The target is an anti-sigma factor antagonist from an Acidobacteriota bacterium.

Target sequence: MARRHTRLTPKLRGNSVPLSLTACAVGSVTIIRCSGRIVTGAEADGLRRHVSTLLPDCRDIVLHLGSVAFIDSTGMGTLARLLTSARRCGGDVKLCNVTGEILKVLHITRLNTLFQIHESEEAAVSSFSQGMPGRRVARV

Starting nanobody, numbered sequentially along the chain: EVQLVESGGGLVQAGGSLGLSCSASGLVSSISYIGWYRQAPGKQREFVARIYSTGFILYADTVKGRFTISRDNAKNTVYLQMNSLKPEDTAVYYCSSKTFSRTEYWGQGTLVTVSS

Structure prediction before any mutation:
């Protein structure tokens, strides 16, 4: 029987779940489903790095936060930076499935006034076609 | 300059599997992403999957769960494993890349035919 302790497994502080990102494209809109914590360290850096790499090609972005348990001040700053970057490219970052606890933090920081927040992925995706003069067609 | 060469296309029955590969050569360090597009006769070219130099992966909704993109950096090769194939997956599949300076490169395409 192989010993399970020969593998190095870093212990996460506070037993938090790492941030996991999965992505899929619906037309010209990129949905990024976030799971875990958006906090100082590899989590916030990873979110910033991966989403920034998508710009400017994938400029219409939906962040699904339904499985996000916590966001710290660095995570909030990361969201704001990504919003600014997407808008600079002519796109936007919209949020969906924001839990009550995360919504409270967005409200306290007043980030709720900068983001469109939708109840579902479907609503967020369709909002990209509603706010434009008749088009936000598929990427190239 | 980047050159892309696809391989692995062919005829397969519905429900079957097929693997495509895309070999990149030239100035490969300039590549921001490599991906796959497809075009069925009479239809517009559509995005299938792409893998970024950061390792981030994006799938079209229509193939997520059935197709897997991966990369072997030592061989400068990107793979597309296509499972649970359907007749509507029939198309010419193109490998495509974009550089950090926004230049696009395309392969010549490889035909995938899924018969019922």
């Amino acid at each position: 029987m192989a010993r399970r302790h020969t593998r190095l497994t870093p212990k996460l502080r506070g037993n938090s779940v790492p941030l996991s990102l999965t992505a899929c494209a619906v037309g010209s809109v990129t949905i990024i489903r976030c799971s875990g914590r958006i906090v100082t360290g590899a989590e916030a850096d990873g979110l910033r790095r991966h989403v920034s790499t998508l710009l400017p090609d994938c400029r219409d972005i939906v962040l699904h936060l339904g499985s996000v348990a916590f966001i710290d001040s660095t995570g909030m700053g990361t969201l704001a930076r990504l919003l600014t970057s997407a808008r600079r490219c002519g796109g936007d970052v919209k949020l969906c499935n924001v839990t009550g606890e995360i919504l409270k933090v967005l409200h306290i920081t007043r980030l709720n006034t900068l983001f469109q927040i939708h109840e579902s992925e479907e609503a967020a995706v369709s909002s990209f076609s509603q706010g434009m003069p008749g088009r936000r067609v598929a990427r190239v | 300059e980047v050159q892309l060469v696809e391989s692995g296309g062919g005829l397969v029955q519905a429900g079957g599997s097929l693997g495509l590969s895309c070999s990149a050569s030239g100035l490969v360090s300039s590549i921001s992403y490599i991906g796959w597009y497809r075009q069925a006769p009479g239809k517009q070219r559509e995005f299938v999957a792409r893998i970024y130099s950061t390792g981030f992966i994006l799938y079209a909704d229509t193939v997520k769960g059935r197709f897997t993109i991966s990369r072997d950096n030592a061989k400068n090769t990107v793979y597309l494993q296509m499972n649970s194939l359907k007749p509507e997956d029939t198309a010419v599949y193109y490998c495509s890349s974009k550089t950090f300076s926004r230049t696009e490169y395309w392969g010549q395409g490889t035909l995938v035919t899924v018969s019922s």

Every structure and binding outcome here is a prediction, and nothing has been measured.

## Design 1: Positions 54 and 98

What happens when the nanobody swaps Thr54 to Asn in its CDR2 loop and Lys98 to Arg in CDR3?

Result: The prediction is about level, so the starting design remains the running best. Asn54 hydrogen-bonds to target Thr53, where threonine packed, and Arg98 preserves the positive charge and the salt bridge to target Asp57.

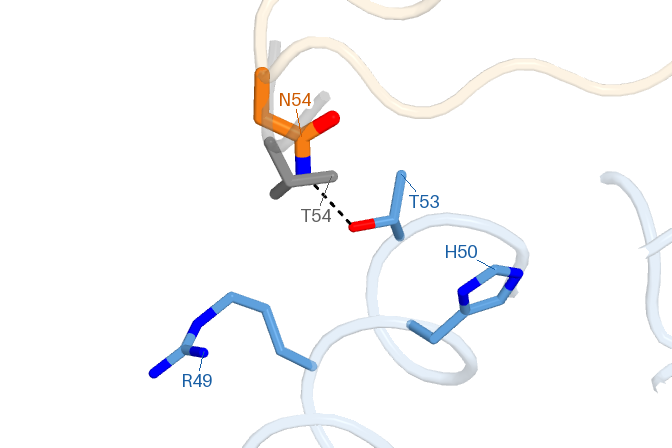
Thr54 to Asn, with the old side chain gray, the new one orange, and target Arg49, His50 and Thr53 blue. Each close-up shows one of several predicted models, with close polar atoms joined by dashes; the text follows the consensus of the predictions, so the two can differ.

## Design 2: Position 56

How does Phe56 to Ser in CDR2 fare?

Result: The design is far less likely to bind, by the model, which finds no reliable placement for it. Phe56 lies against target Leu21, Ala23, His50 and Leu54, and serine is probably too small and polar for this largely greasy patch.

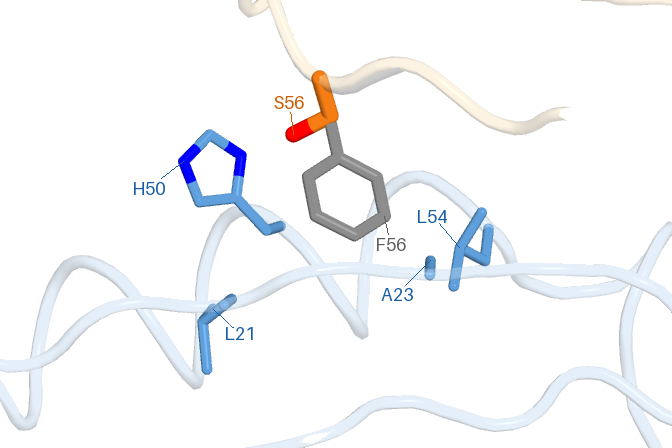
Phe56 to Ser, overlaid on the earlier pose beside target Leu21, Ala23, His50 and Leu54.

## Design 3: Positions 50 and 52

What about Arg50 to Tyr with Tyr52 to Lys, both in CDR2?

Result: The pair comes out far behind in the prediction, with no settled binding mode. Lysine may poorly replace a ring resting on target Thr53 and Leu54. Arg50 only grazes target Asp57, Cys58 and Arg139, but either swap could be responsible.

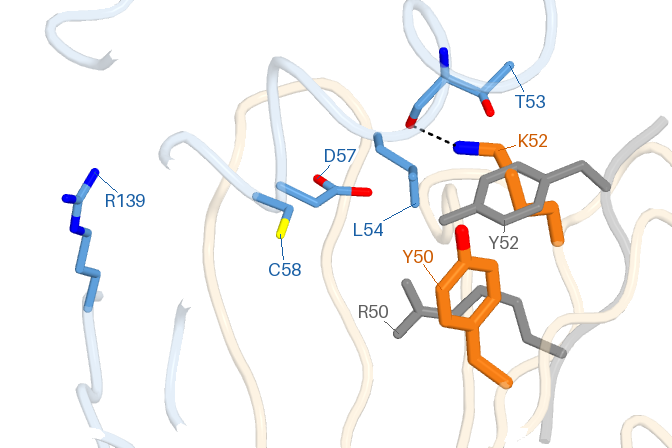
Arg50 to Tyr and Tyr52 to Lys, near target Thr53, Leu54, Asp57, Cys58 and Arg139.

## Design 4: Positions 59 and 102

What follows from Tyr59 to Phe in CDR2 and Arg102 to Tyr in CDR3?

Result: Together they are predicted to be harmful. Position 59 keeps its backbone hydrogen bond to target Ala25. Tyr102 still meets target Pro56 but loses arginine's salt bridge to target Asp57, the likelier cause.

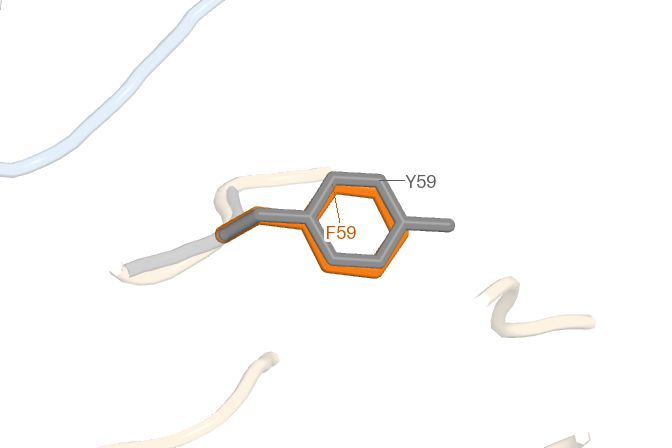
Tyr59 to Phe, with no target residue close enough to draw.

## Design 5: Positions 33 and 50

How do Tyr33 to Met in CDR1 and Arg50 to Leu in CDR2 compare with the running best?

Result: By the model, binding becomes much less likely, and the pose is uncertain. Both original residues only brush the target around Asp57, so contacts explain little. Losing polar groups near that acid may matter.

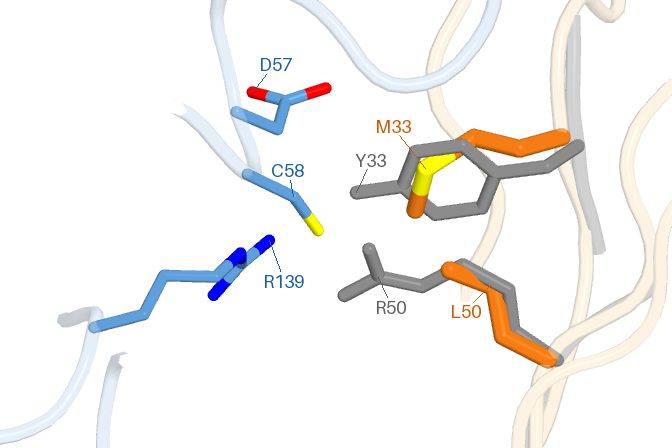
Tyr33 to Met and Arg50 to Leu, overlaid on the earlier pose near target Asp57, Cys58 and Arg139.

## Design 6: Positions 33, 56 and 58

What if Tyr33 to Met comes with Phe56 to Val and Leu58 to Phe in CDR2?

Result: This design falls far behind in the prediction and docks unconvincingly. Leu58 fits against target Ala23, Cys24 and Ala25, where a ring may crowd, while valine may underfill the space Phe56 leaves. The three effects cannot be separated.

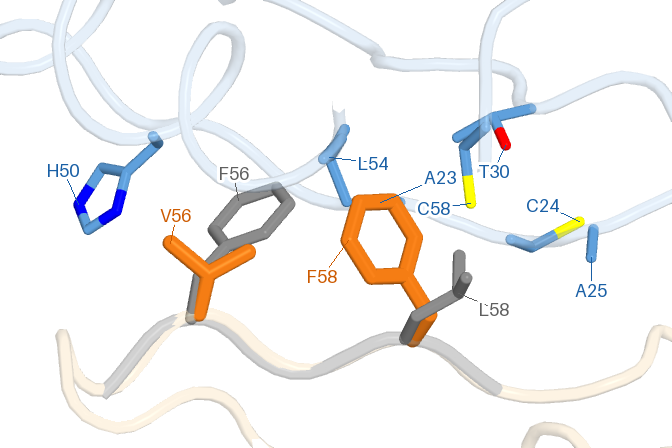
Phe56 to Val and Leu58 to Phe, overlaid on the earlier pose near target Ala23, Cys24, Ala25, His50 and Leu54.

## Design 7: Position 98

What does Lys98 to Ser in CDR3 do alone?

Result: It is predicted to be very harmful, leaving no dependable pose. Short, neutral serine cannot form a salt bridge to target Asp57. Since arginine is tolerated in design 1, a long, positive side chain seems to be the requirement.

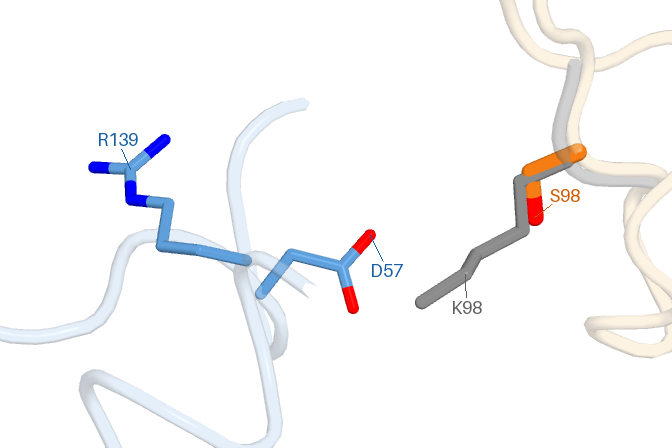
Lys98 to Ser, with target Asp57 and Arg139.

## Design 8: Position 54

Where does Thr54 to Ile in CDR2 land?

Result: It lands far behind in the prediction, without a clear placement. Threonine and asparagine, which both meet target Thr53, can form side-chain hydrogen bonds. Isoleucine cannot, suggesting that this spot prefers something small and polar.

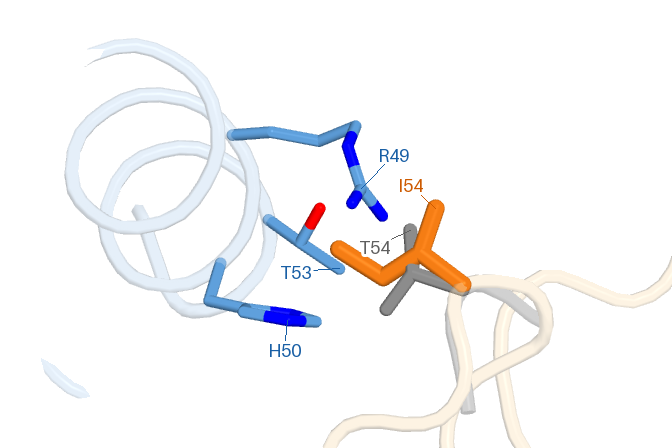
Thr54 to Ile, overlaid on the earlier pose beside target Arg49, His50 and Thr53.

## Design 9: Positions 57 and 59

What comes of Ile57 to Pro and Tyr59 to His, both in CDR2?

Result: The design is more likely to bind, by the model, and becomes the running best. Its contacts do not show why: position 57 still skims target Ala23, and position 59 keeps its backbone bond to target Ala25. Proline may stiffen the loop, but neither swap is tested alone.

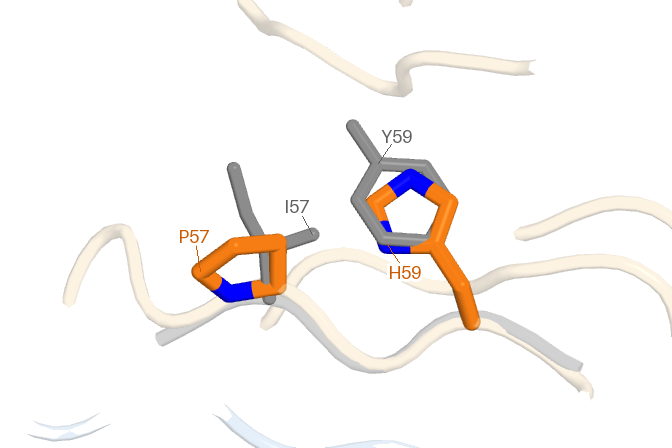
Ile57 to Pro and Tyr59 to His, with no target residue near enough to show.

## Design 10: Positions 33 and 56

With Pro57 and His59 carried forward, what do Tyr33 to Phe and Phe56 to Leu do?

Result: They are predicted to be harmless, with no clear gain, and are not kept. Phe33 still grazes target Asp57. Leu56 loses target Leu21 but covers the rest of the greasy patch. Elsewhere, binder Thr54 gains a hydrogen bond to target His50 and binder Asp61 meets target Cys24, perhaps compensating.

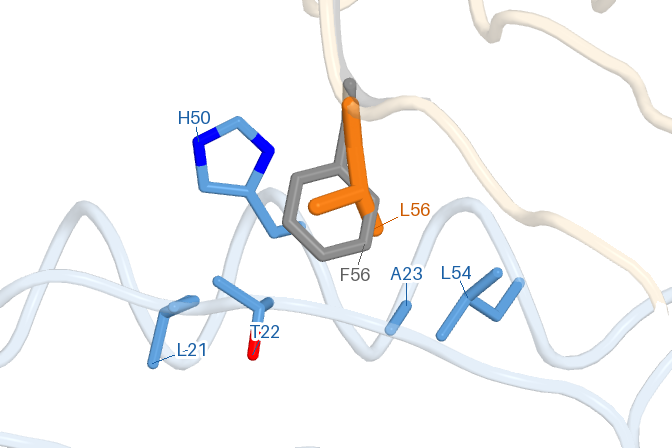
Phe56 to Leu, among target Leu21, Thr22, Ala23, His50 and Leu54.

## Design 11: Positions 56 and 59

How about Phe56 to Glu with His59 to Leu?

Result: The model makes binding far less likely and cannot settle on a pose. Glutamate would push a charge into the patch around target Leu21 and Leu54. That is the stronger suspect, since position 59 bonds through its backbone, though Leu59 may contribute.

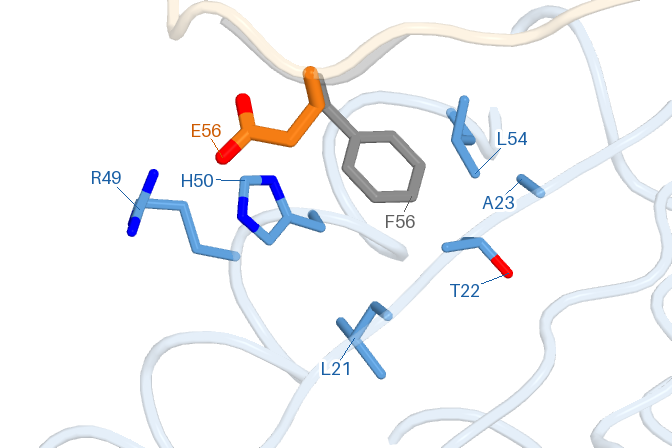
Phe56 to Glu, overlaid on the earlier pose near target Leu21, Ala23, His50 and Leu54.

## Design 12: Positions 52, 53 and 56

What happens when CDR2 takes Tyr52 to Phe, Ser53 to Asp and Phe56 to Leu?

Result: The trio is predicted to be strongly harmful, with no trustworthy pose. Leu56 is tolerated in design 10, and Phe52 retains a ring for target Thr53 and Leu54. Binder Ser53 has no consistent contact to lose, but a negative charge there might disturb the loop.

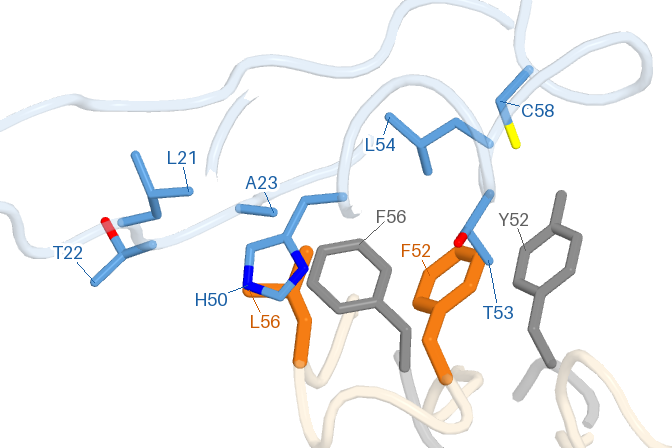
Tyr52 to Phe and Phe56 to Leu, near target Ala23, His50, Thr53 and Leu54.

## Design 13: Positions 52 and 58

How do Tyr52 to Val and Leu58 to Trp fare in CDR2?

Result: They come out far behind in the prediction, and the docking is unresolved. Valine may fall short of target Thr53 and Leu54, while tryptophan may be too bulky for the target strand from Ala23 to Ala25.

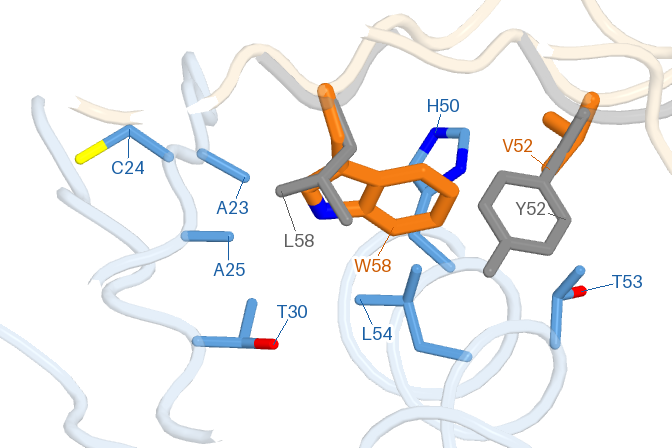
Tyr52 to Val and Leu58 to Trp, overlaid on the earlier pose near target Ala23, Cys24, Ala25, Thr53 and Leu54.

## Design 14: Positions 30, 32 and 56

What if Phe56 to Leu accompanies Ser30 to Asp and Ser32 to Gln in CDR1?

Result: The combination comes out ahead in the prediction, and all three swaps join the running best. Gln32 hydrogen-bonds to the backbone of target Thr53, where the shorter serine had no regular partner. Asp30 makes no lasting contact, and Leu56 keeps target His50 and Leu54 while losing Leu21 and Ala23. The new bond is a plausible cause, though it is not isolated.

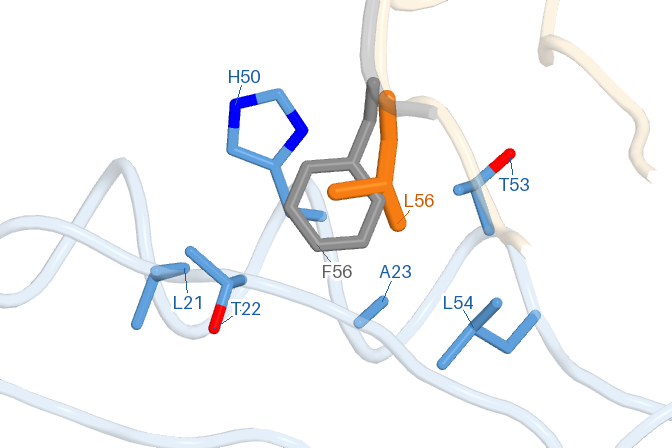
Phe56 to Leu, beside target Leu21, Ala23, His50, Thr53 and Leu54.

## Design 15: Position 58

What is the effect of Leu58 to Tyr alone?

Result: Binding is much less likely, by the model, and no convincing pose emerges. Leucine's seat against target Ala23, Cys24 and Ala25 seems too tight for an aromatic ring, which also fits the designs containing Phe58 and Trp58.

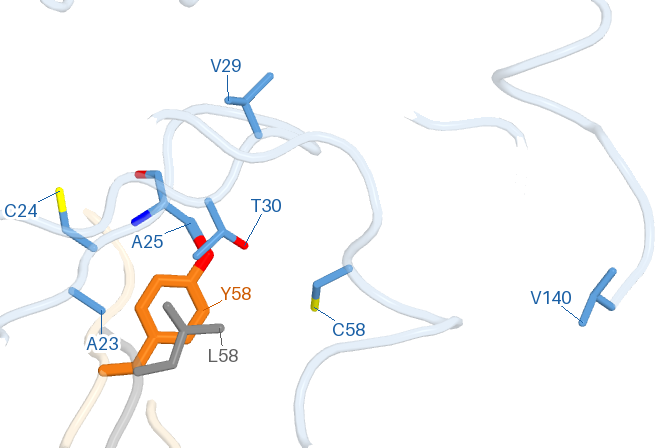
Leu58 to Tyr, near target Ala23, Cys24, Ala25 and Thr30.

## Design 16: Position 52

What is the effect of Tyr52 to Phe alone?

Result: The swap is predicted to be helpful and is kept. Without its hydroxyl, the ring still rests on target Thr53 and Leu54. Binder Gln32 gains a hydrogen bond to the backbone of target Leu55, and binder Tyr33 now presses against and hydrogen-bonds to target Asp57, although binder Leu56 loses target Leu54. Removing the hydroxyl may let CDR1 settle closer. This also points to Asp53 as the trouble in design 12, though the backgrounds differ.

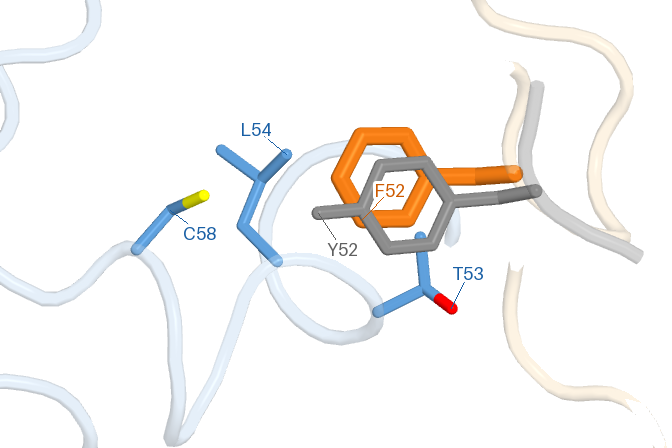
Tyr52 to Phe, with target Thr53, Leu54 and Cys58.

## What this target wants

Design 16 is the overall best and comes out far ahead of the start in the prediction, with a confidently modelled interface. It carries Ser30 to Asp, Ser32 to Gln, Tyr52 to Phe, Phe56 to Leu, Ile57 to Pro and Tyr59 to His.

Final sequence: EVQLVESGGGLVQAGGSLGLSCSASGLVSDIQYIGWYRQAPGKQREFVARIFSTGLPLHADTVKGRFTISRDNAKNTVYLQMNSLKPEDTAVYYCSSKTFSRTEYWGQGTLVTVSS

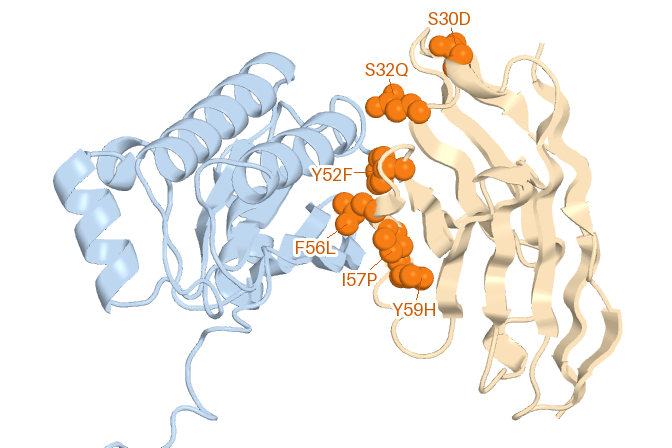
The whole final complex, with the target pale blue, the binder pale orange and the changed side chains as orange spheres.

The predictions favor a hydrophobic CDR2 of carefully matched size: Phe52 on target Thr53 and Leu54, leucine or phenylalanine at 56 by target Ala23 and His50, and Leu58 along the target strand. Binder His59 and Asp61 hold that strand through backbone hydrogen bonds to Ala25, and Pro57 with His59 is favored as a pair.

Around this core, they favor polar partners. Binder Gln32 reaches the target backbone, and position 54 suits a small hydrogen-bonding residue. Target Asp57 is best met by long, positive side chains at 98 and 102, supported by binder Tyr33.

The predictions argue against serine at 98, isoleucine at 54, serine at 56 and aromatic bulk at 58. With less certainty, because these swaps come in combinations, they also discourage negative charge at 53 or 56, losing the ring at 52, and replacing binder Arg50 or Arg102.